# Stepwise mutation of a minibinder against a Salmonella DUF2195 protein

The target was a DUF2195 family protein from Salmonella enterica.

Target sequence: MDNPLAECVDIHPVHRQEMDNLTILKTTVTLKKSTGECGCFSTLINYTSLLAQDVEGYGRGSAYSLQEGNISLAKMQGRYPFSFVLSVDNQSVRDQKLALMIRCTPPL

Starting binder sequence: MKYVRFRFKLEKTTKDGKEEYKFSIEVLNDPEEKLSKRARIQLTSEISQFLTEYEEGGEIEVTIPNN

Predicted structure:
């Protein structure tokens, strides 16, 4: 997992699970300090899932993400369970290593 | 403003000591346009939140702006 926000947010994977056509990563999210202290504009964090093999190309705009979503850290206290959708087509990613990347949500 | 409405449903069953899940999304209206990138991000976010909150099953409806 690539986490540029490691000073304020830790995401601890617990269990990769398939629910029908979905691939889910169940995690425990720990908020160590405010997202503002990591330079974010809000408590909203953007995540992207991709194949682990594609992480190197992602920052250059050439990699394809599987899923993108936002999570709000505003109500988190200490450790908070959170389930990330990593794929909506579990057959295409079966037996493949996946990566979860997080960043500050860009301003509108 | 255009909206797309979804129903999420999660059913959890236990068979032979093994948990099985059935997840479904139903589109409740007939949108004229494809979902925007912002709407797709919001949809993924809503699914993730639903699965976090409704581990034992449930059903909700969400309305997402398609801007």
């Amino acid at each position: 997992m690539d986490n540029p926000l490691a000073e304020c947010v830790d995401i601890h994977p617990v269990h990769r699970q398939e629910m029908d056509n979905l691939t889910i990563l169940k995690t425990t999210v720990t908020l160590k300090k405010s997202t503002g202290e990591c330079g974010c504009f809000s408590t909203l964090i953007n995540y992207t899932s991709l194949l682990a093999q594609d992480v190197e190309g992602y920052g250059r705009g050439s990699a394809y993400s599987l899923q993108e979503g936002n999570i709000s850290l505003a109500k988190m206290q200490g450790r908070y369970p959170f389930s990330f959708v990593l794929s909506v087509d579990n057959q295409s990613v079966r037996d493949q290593k996946l990566a979860l990347m997080i960043r500050c949500t860009p301003p509108l | 403003m255009k909206y797309v409405r979804f129903r999420f449903k999660l059913e959890k069953t236990t068979k032979d000591g093994k948990e099985e899940y059935k997840f479904s999304i139903e589109v409740l209206n007939d949108p004229e346009e494809k979902l925007s990138k912002r709407a797709r991000i919001q949809l993924t976010s809503e699914i993730s939140q639903f699965l976090t909150e409704y581990e034992e099953g449930g059903e909700i409806e969400v309305t997402i702006p398609n801007n």

Every structure and binding outcome described here was computed, and none was measured.

1. The first step made L10Q/F23L in the binder's strands, where Leu10 grazed target Met19 and Phe23 rested against target Leu22. The result was a predicted loss against the starting design, which remained the running best. Both replacements kept those contacts, and binder Ser48 added a hydrogen bond to the backbone of target Ser83. Glutamine's polarity or leucine's smaller surface may have suited this greasy patch less well.

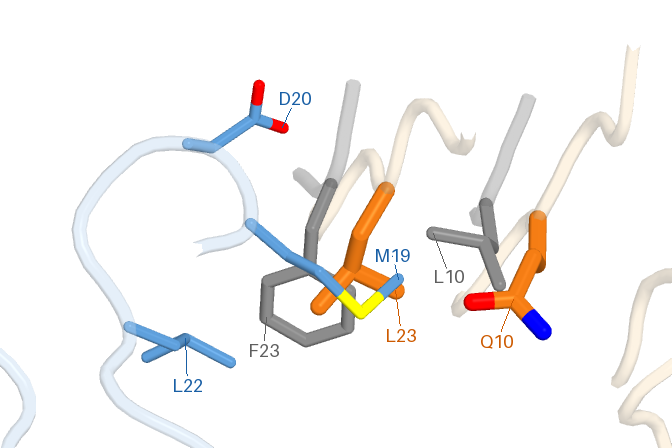
F23L and L10Q near target Met19, Asp20 and Leu22, with old side chains gray, new ones orange and target residues blue. Here and below, any dashes link polar atoms that lie close in one sampled model; only those that persist from model to model count as bonds in the text.

2. Next came R38K/S45N/E55L. In the binder's helix, Arg38 brushed target Leu108 and Ser45 lay against target Asn70, hydrogen bonding to its backbone; the loop residue Glu55 just reached target Lys26. A large predicted loss followed, and the binder could not be placed reliably. Asparagine may have been too long for serine's close backbone contact, and leucine offered the lysine no complementary charge.

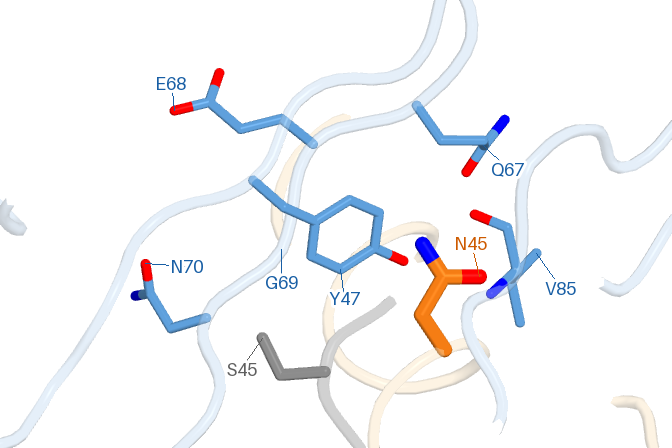
S45N laid onto the earlier pose, near target Tyr47, Gly69 and Asn70.

3. R40E/S48Q/L51N changed the helix. Arg40 had no consistent partner, Leu51 leaned on target Ile24, and Ser48 touched target Phe82 while hydrogen bonding to target Tyr47 and the Val85 backbone. The predicted loss was large, with no trustworthy binding mode. Glutamine probably needed more room than position 48 offered, and asparagine was a poor match for an isoleucine.

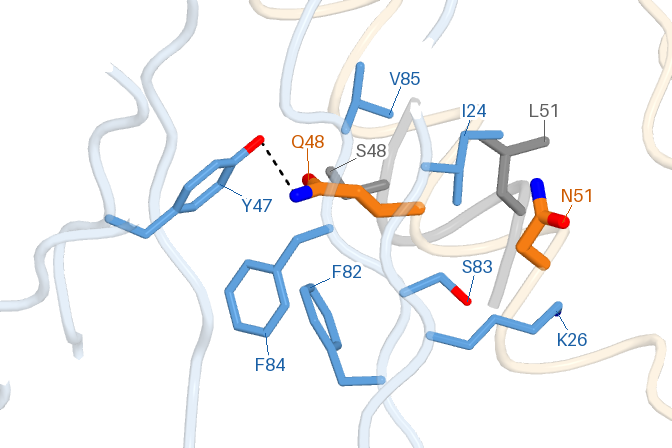
S48Q and L51N with target Ile24, Tyr47, Phe82 and Val85.

4. K37Y/L51F/E55M replaced binder Leu51, which touched target Ile24, along with Lys37 and Glu55, which skimmed target Glu68 and Lys26 respectively. This step brought a large predicted loss and left the docking uncertain. Two charges facing opposite charges had been exchanged for largely hydrophobic groups, which may have outweighed any added packing.

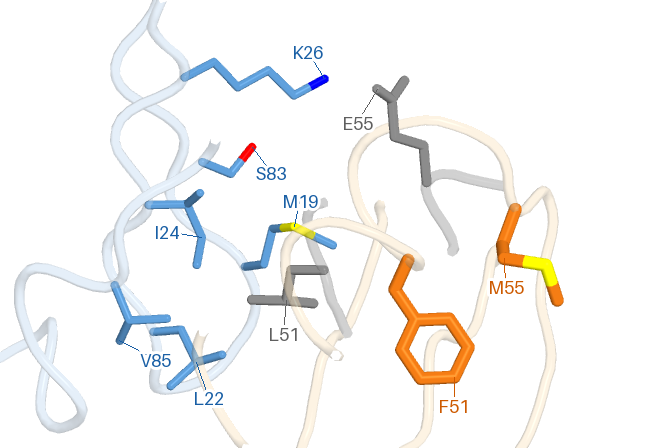
L51F and E55M with target Met19, Leu22, Ile24 and Lys26.

5. Y21Q/F23N/I41H involved the binder's second strand and its helix. Tyr21 lay across target Gln17 and Met19, Phe23 against target Leu22, and Ile41 over target Glu68 and Gly69. The variant suffered a large predicted loss and found no convincing pose. Making three packing residues more polar at once likely removed too much buried hydrophobic surface.

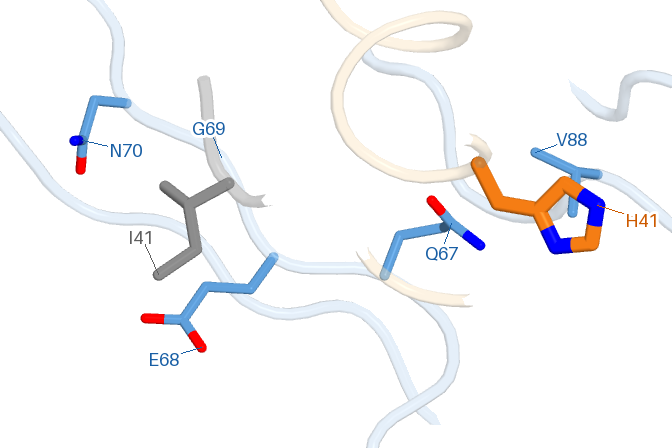
I41H laid onto the earlier pose, near target Glu68, Gly69 and Asn70.

6. In S24T/S36T/S48A, the first two binder serines had no lasting target contact, while Ser48 touched target Phe82 and hydrogen bonded to target Tyr47 and the Val85 backbone. This was a predicted gain, and all three mutations entered the running best. Ala48 kept only the Phe82 contact, the threonines stayed clear of the target, and binder Tyr21 gained a hydrogen bond to target Gln17. The serine's bonds may not have repaid the cost of burying a hydroxyl, and alanine favors helices, although the threonines could also have contributed.

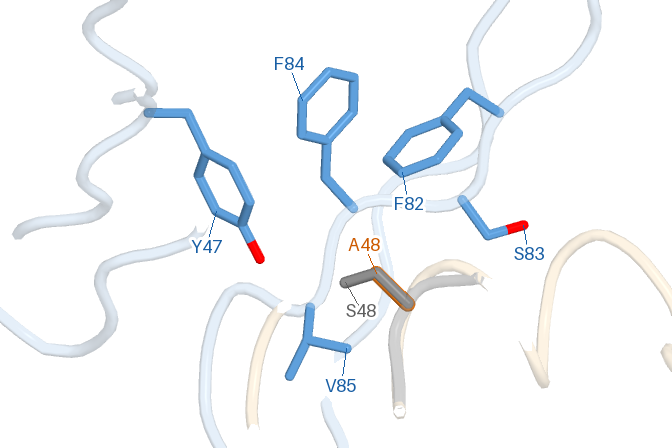
S48A with target Tyr47, Phe82 and Val85.

7. R40T/S45P altered binder Arg40, now in faint contact with target Glu68, and Ser45, which hydrogen bonded to the backbone of target Asn70. The outcome was a large predicted loss, without a dependable model of the complex. Proline has neither a hydroxyl nor a backbone NH, so it probably both removed that bond and strained the helix.

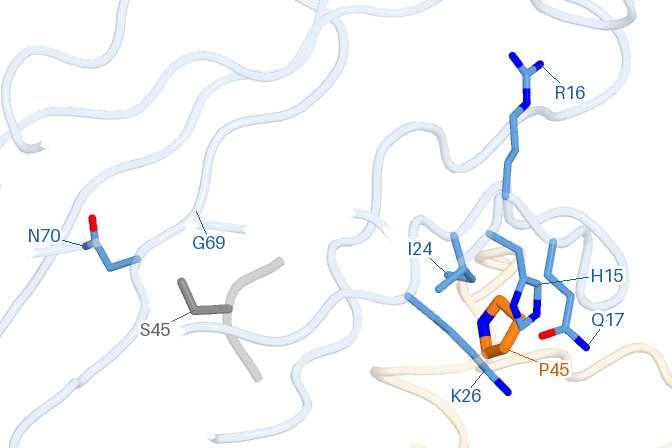
S45P laid onto the earlier pose, with target residues including Gly69 and Asn70.

8. The following step was F23V/I41Y/T44Y. Binder Phe23 touched target Leu22 and made a backbone hydrogen bond to target Asp20. Ile41 and Thr44 both covered target Glu68 and Gly69, with Thr44 also hydrogen bonding to target Gln67. A large predicted loss resulted, and the binder's position became unclear. Glycine lets a helix approach closely, so two tyrosines one turn apart may have pushed the surfaces apart.

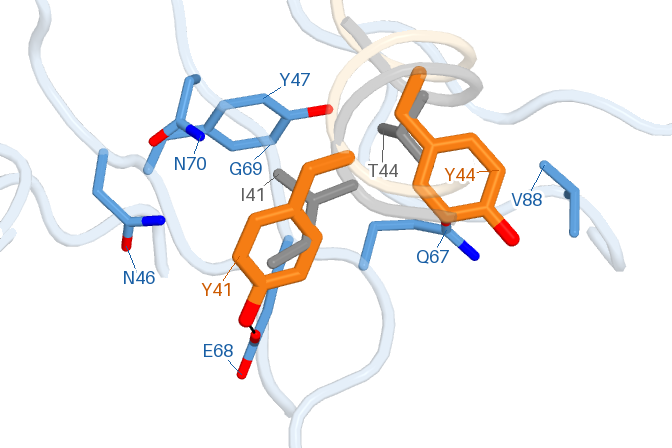
T44Y and I41Y with target Gln67, Glu68 and Gly69.

9. Y21Q/T44V/Q49I changed binder Tyr21, which hydrogen bonded to target Gln17 and touched Met19; Thr44, on target Gln67, Glu68 and Gly69; and Gln49, at the edge of target Phe82. The predicted loss was large. Gln21 kept both of the tyrosine's contacts, Ile49 had no regular partner, and binder Phe23 picked up target Met19. Val44 gave up the threonine's contacts, including its hydrogen bond, and touched target Val85 instead. Since valine and threonine are similar in shape, the missing hydroxyl was a plausible cause.

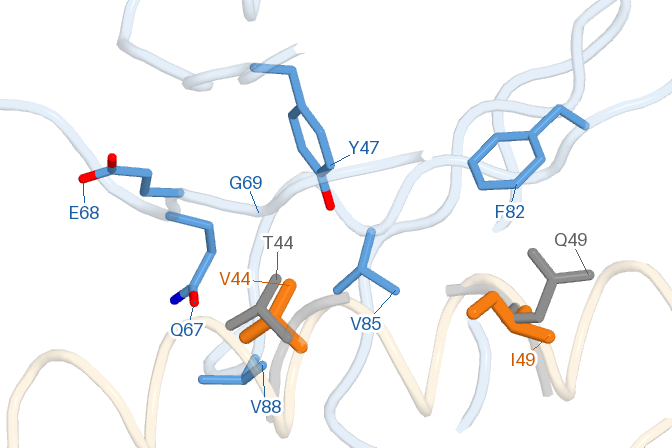
T44V and Q49I with target Gln67, Phe82 and Val85.

10. F23Y/I41V added a hydroxyl to binder Phe23, which engaged target Asp20 and Leu22, and trimmed a carbon from Ile41, over target Glu68 and Gly69. It gave a predicted loss. Both residues kept the same partners, so the contacts did not explain it. Valine may simply have filled the space less well.

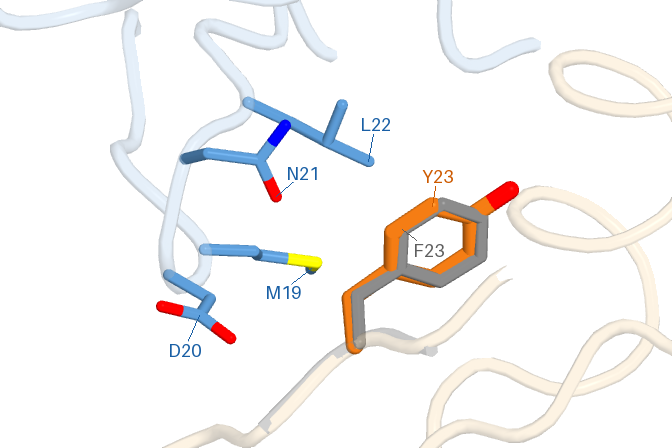
F23Y with target Met19, Asp20, Asn21 and Leu22.

11. I41V/Q49A/L51F lay wholly in the helix, where Ile41 covered target Glu68 and Gly69, Gln49 grazed target Phe82, and Leu51 met target Ile24. The combination produced a large predicted loss. Val41 held its contacts, Ala49 made none consistently, and Phe51 spread across target Met19, Leu22 and Ile24. However, the hydrogen bonds from binder Tyr21 to target Gln17 and from the Phe23 backbone to target Asp20 disappeared. The larger ring may have gained its contacts by nudging the binder's strand aside.

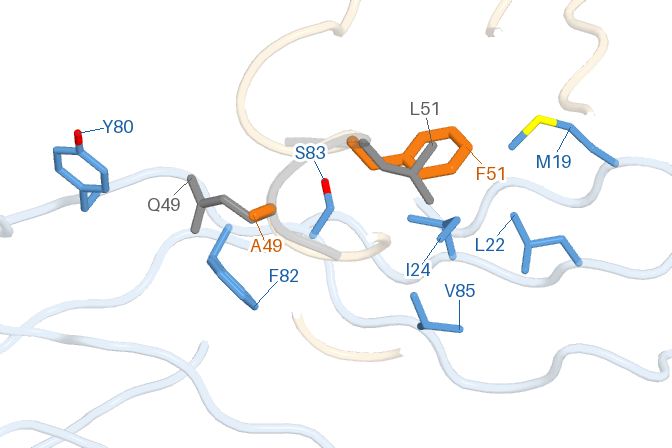
L51F and Q49A with target Met19, Leu22, Ile24 and Phe82.

12. E20K/T24S reversed one charge and restored an original serine in the binder's second strand, at positions without persistent target contacts. The step registered a large predicted loss. Neither new residue engaged the target, and binder Leu51 gained target Met19, but the strand's hydrogen bonds to target Gln17 and Asp20 were lost. The effect was presumably indirect, perhaps because threonine supports a strand better than serine or because the charge change unsettled it.

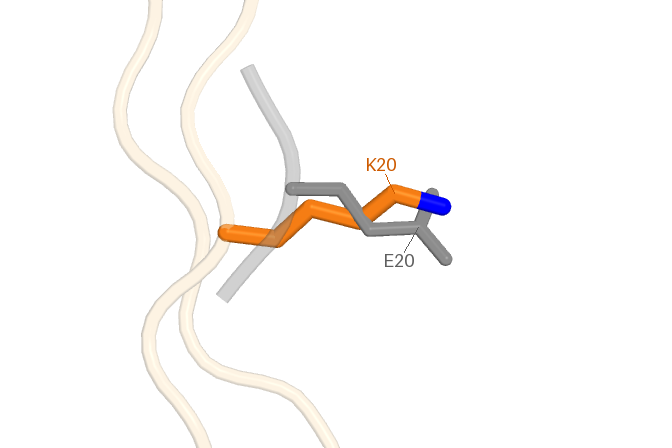
E20K, with no target residue close enough to be drawn.

13. F23L/T44V/T52L replaced binder Phe23, beside target Asp20 and Leu22; Thr44, hydrogen bonded to target Gln67; and Thr52, which touched target Phe82 and hydrogen bonded to the Ser83 backbone. There was a large predicted loss, and no pose could be trusted. Removing both hydroxyls likely deprived the helix of polar anchors two turns apart.

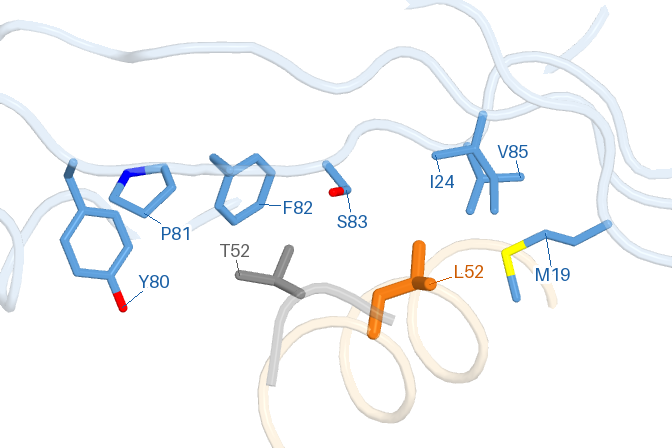
T52L with target Tyr80, Phe82 and Ser83.

14. M1P/I25A changed the binder's first residue and one in its second strand, neither in regular contact with the target. A predicted gain made this the running best, with both mutations carried forward. Pro1 and Ala25 also stayed off the target, and binder Thr44 lost its contact with target Gly69. Binder Gln49 now hydrogen bonded to target Tyr80, and Glu55 formed a salt bridge with target Lys26. The mutated residues' own contacts offered no explanation, but the fold may have settled a little differently.

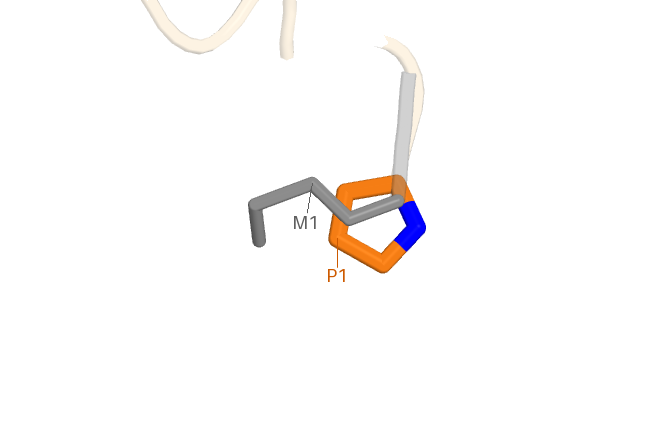
M1P, with no target residue near enough to be shown.

15. In T13E/Y21L/Q49E, binder Thr13 had no stable partner, Tyr21 engaged target Gln17 and Met19, and Gln49 hydrogen bonded to target Tyr80. The predicted loss was large, and the pose shifted. None of the new residues held a contact, and both the binder's backbone bond to target Asp20 and its salt bridge to target Lys26 vanished. Leucine could not replace tyrosine's hydrogen bond, and the added negative charges may have been unwelcome on a fairly acidic target.

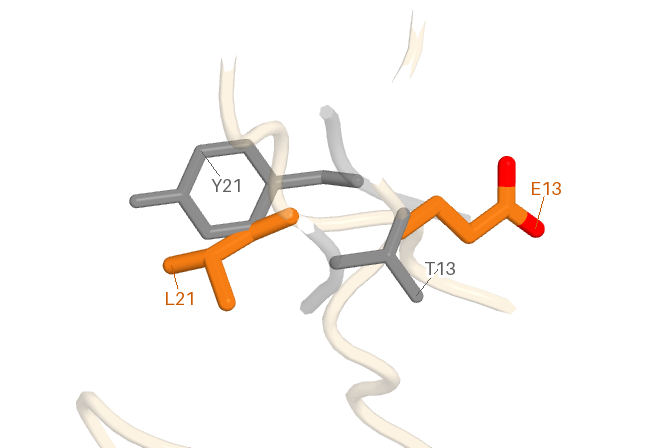
Y21L and T13E, with the old binder laid onto the new pose and no target residue close enough to be drawn.

16. K37G/E55R exchanged binder Lys37, which brushed target Glu68, and Glu55, the salt-bridge partner of target Lys26. It led to a large predicted loss, with the binding mode unresolved. Arginine would have turned attraction to the lysine into repulsion, and glycine may have loosened the helix.

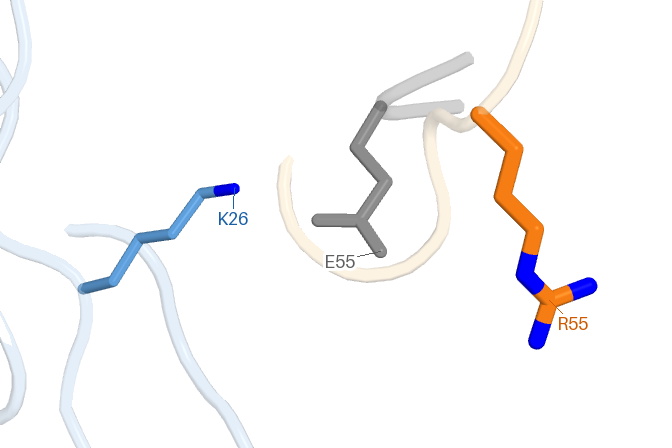
E55R laid onto the earlier pose, beside target Lys26.

17. Y21I/I41V/A48S changed binder Tyr21, on target Gln17 and Met19; Ile41, on target Glu68 and Gly69; and Ala48, on target Phe82. This variant showed a large predicted loss. Ile21 retained only Met19, which binder Phe23 now also touched, and Val41 kept its partners. Ser48 recovered its hydrogen bonds to target Tyr47 and Val85, while the salt bridge to target Lys26 broke. The restored bonds apparently could not offset the other changes.

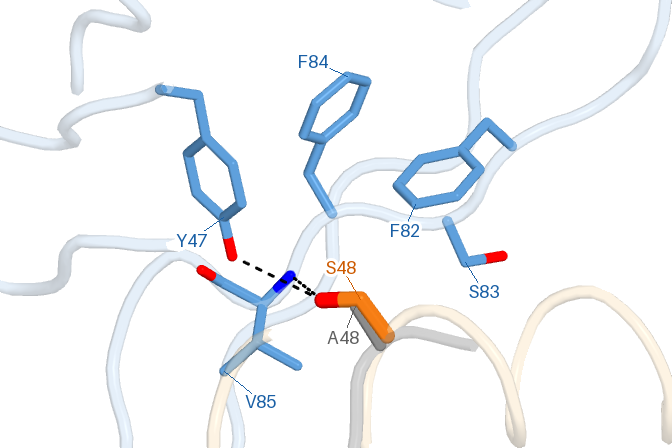
A48S with target Tyr47, Phe82 and Val85.

18. Y21H/K22F/Q49L replaced binder Tyr21, on target Gln17 and Met19; Lys22, just touching target Asp20; and Gln49, hydrogen bonded to target Tyr80. A large predicted loss came with an unreliable placement. Phenylalanine and leucine could not have kept those polar interactions, and histidine may have lacked tyrosine's reach.

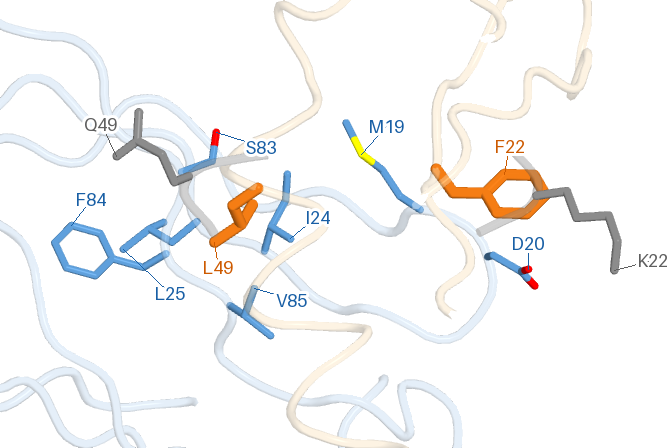
Q49L and K22F laid onto the earlier pose, with target residues including Asp20 and Ser83.

The overall best came from step 14 and carried M1P/S24T/I25A/S36T/S48A. It showed a large predicted gain over the start, with a confidently modelled interface.

Final binder sequence: PKYVRFRFKLEKTTKDGKEEYKFTAEVLNDPEEKLTKRARIQLTSEIAQFLTEYEEGGEIEVTIPNN

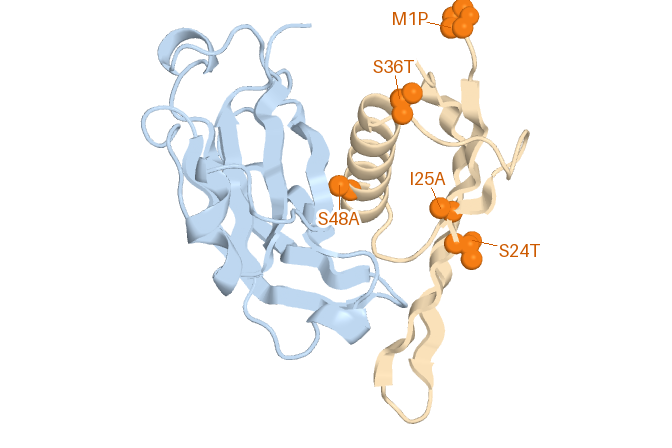
The final complex, with the target pale blue, the binder pale orange and side chains that differ from the start as orange spheres.

Every step combined mutations, so the preferences at single positions remained inferences. On the binder's strand, the predictions favored Tyr21, able both to cover target Met19 and to hydrogen bond to Gln17, and Phe23, with its ring on target Leu22 and its backbone bonded to Asp20. Along the helix, they favored hydrophobic Ile41 over target Glu68 and Gly69, Ile47 against target Val85 (never varied), a small alanine at 48 against target Phe82, and leucine at 51. Polar anchors completed the binder's interface: hydroxyls at 44, 45 and 52 for target Gln67 and the Asn70 and Ser83 backbones, Gln49 for target Tyr80, and acidic Glu55 for target Lys26.

The predictions disfavored bulky residues at binder positions 41, 44 and 48, aromatic or polar replacements at 51, proline within the helix, loss of the polar anchors, and a positive charge facing target Lys26. Extra contacts did not guarantee a predicted gain, and the target seemed to prefer a close fit of small helix side chains beside an undisturbed strand.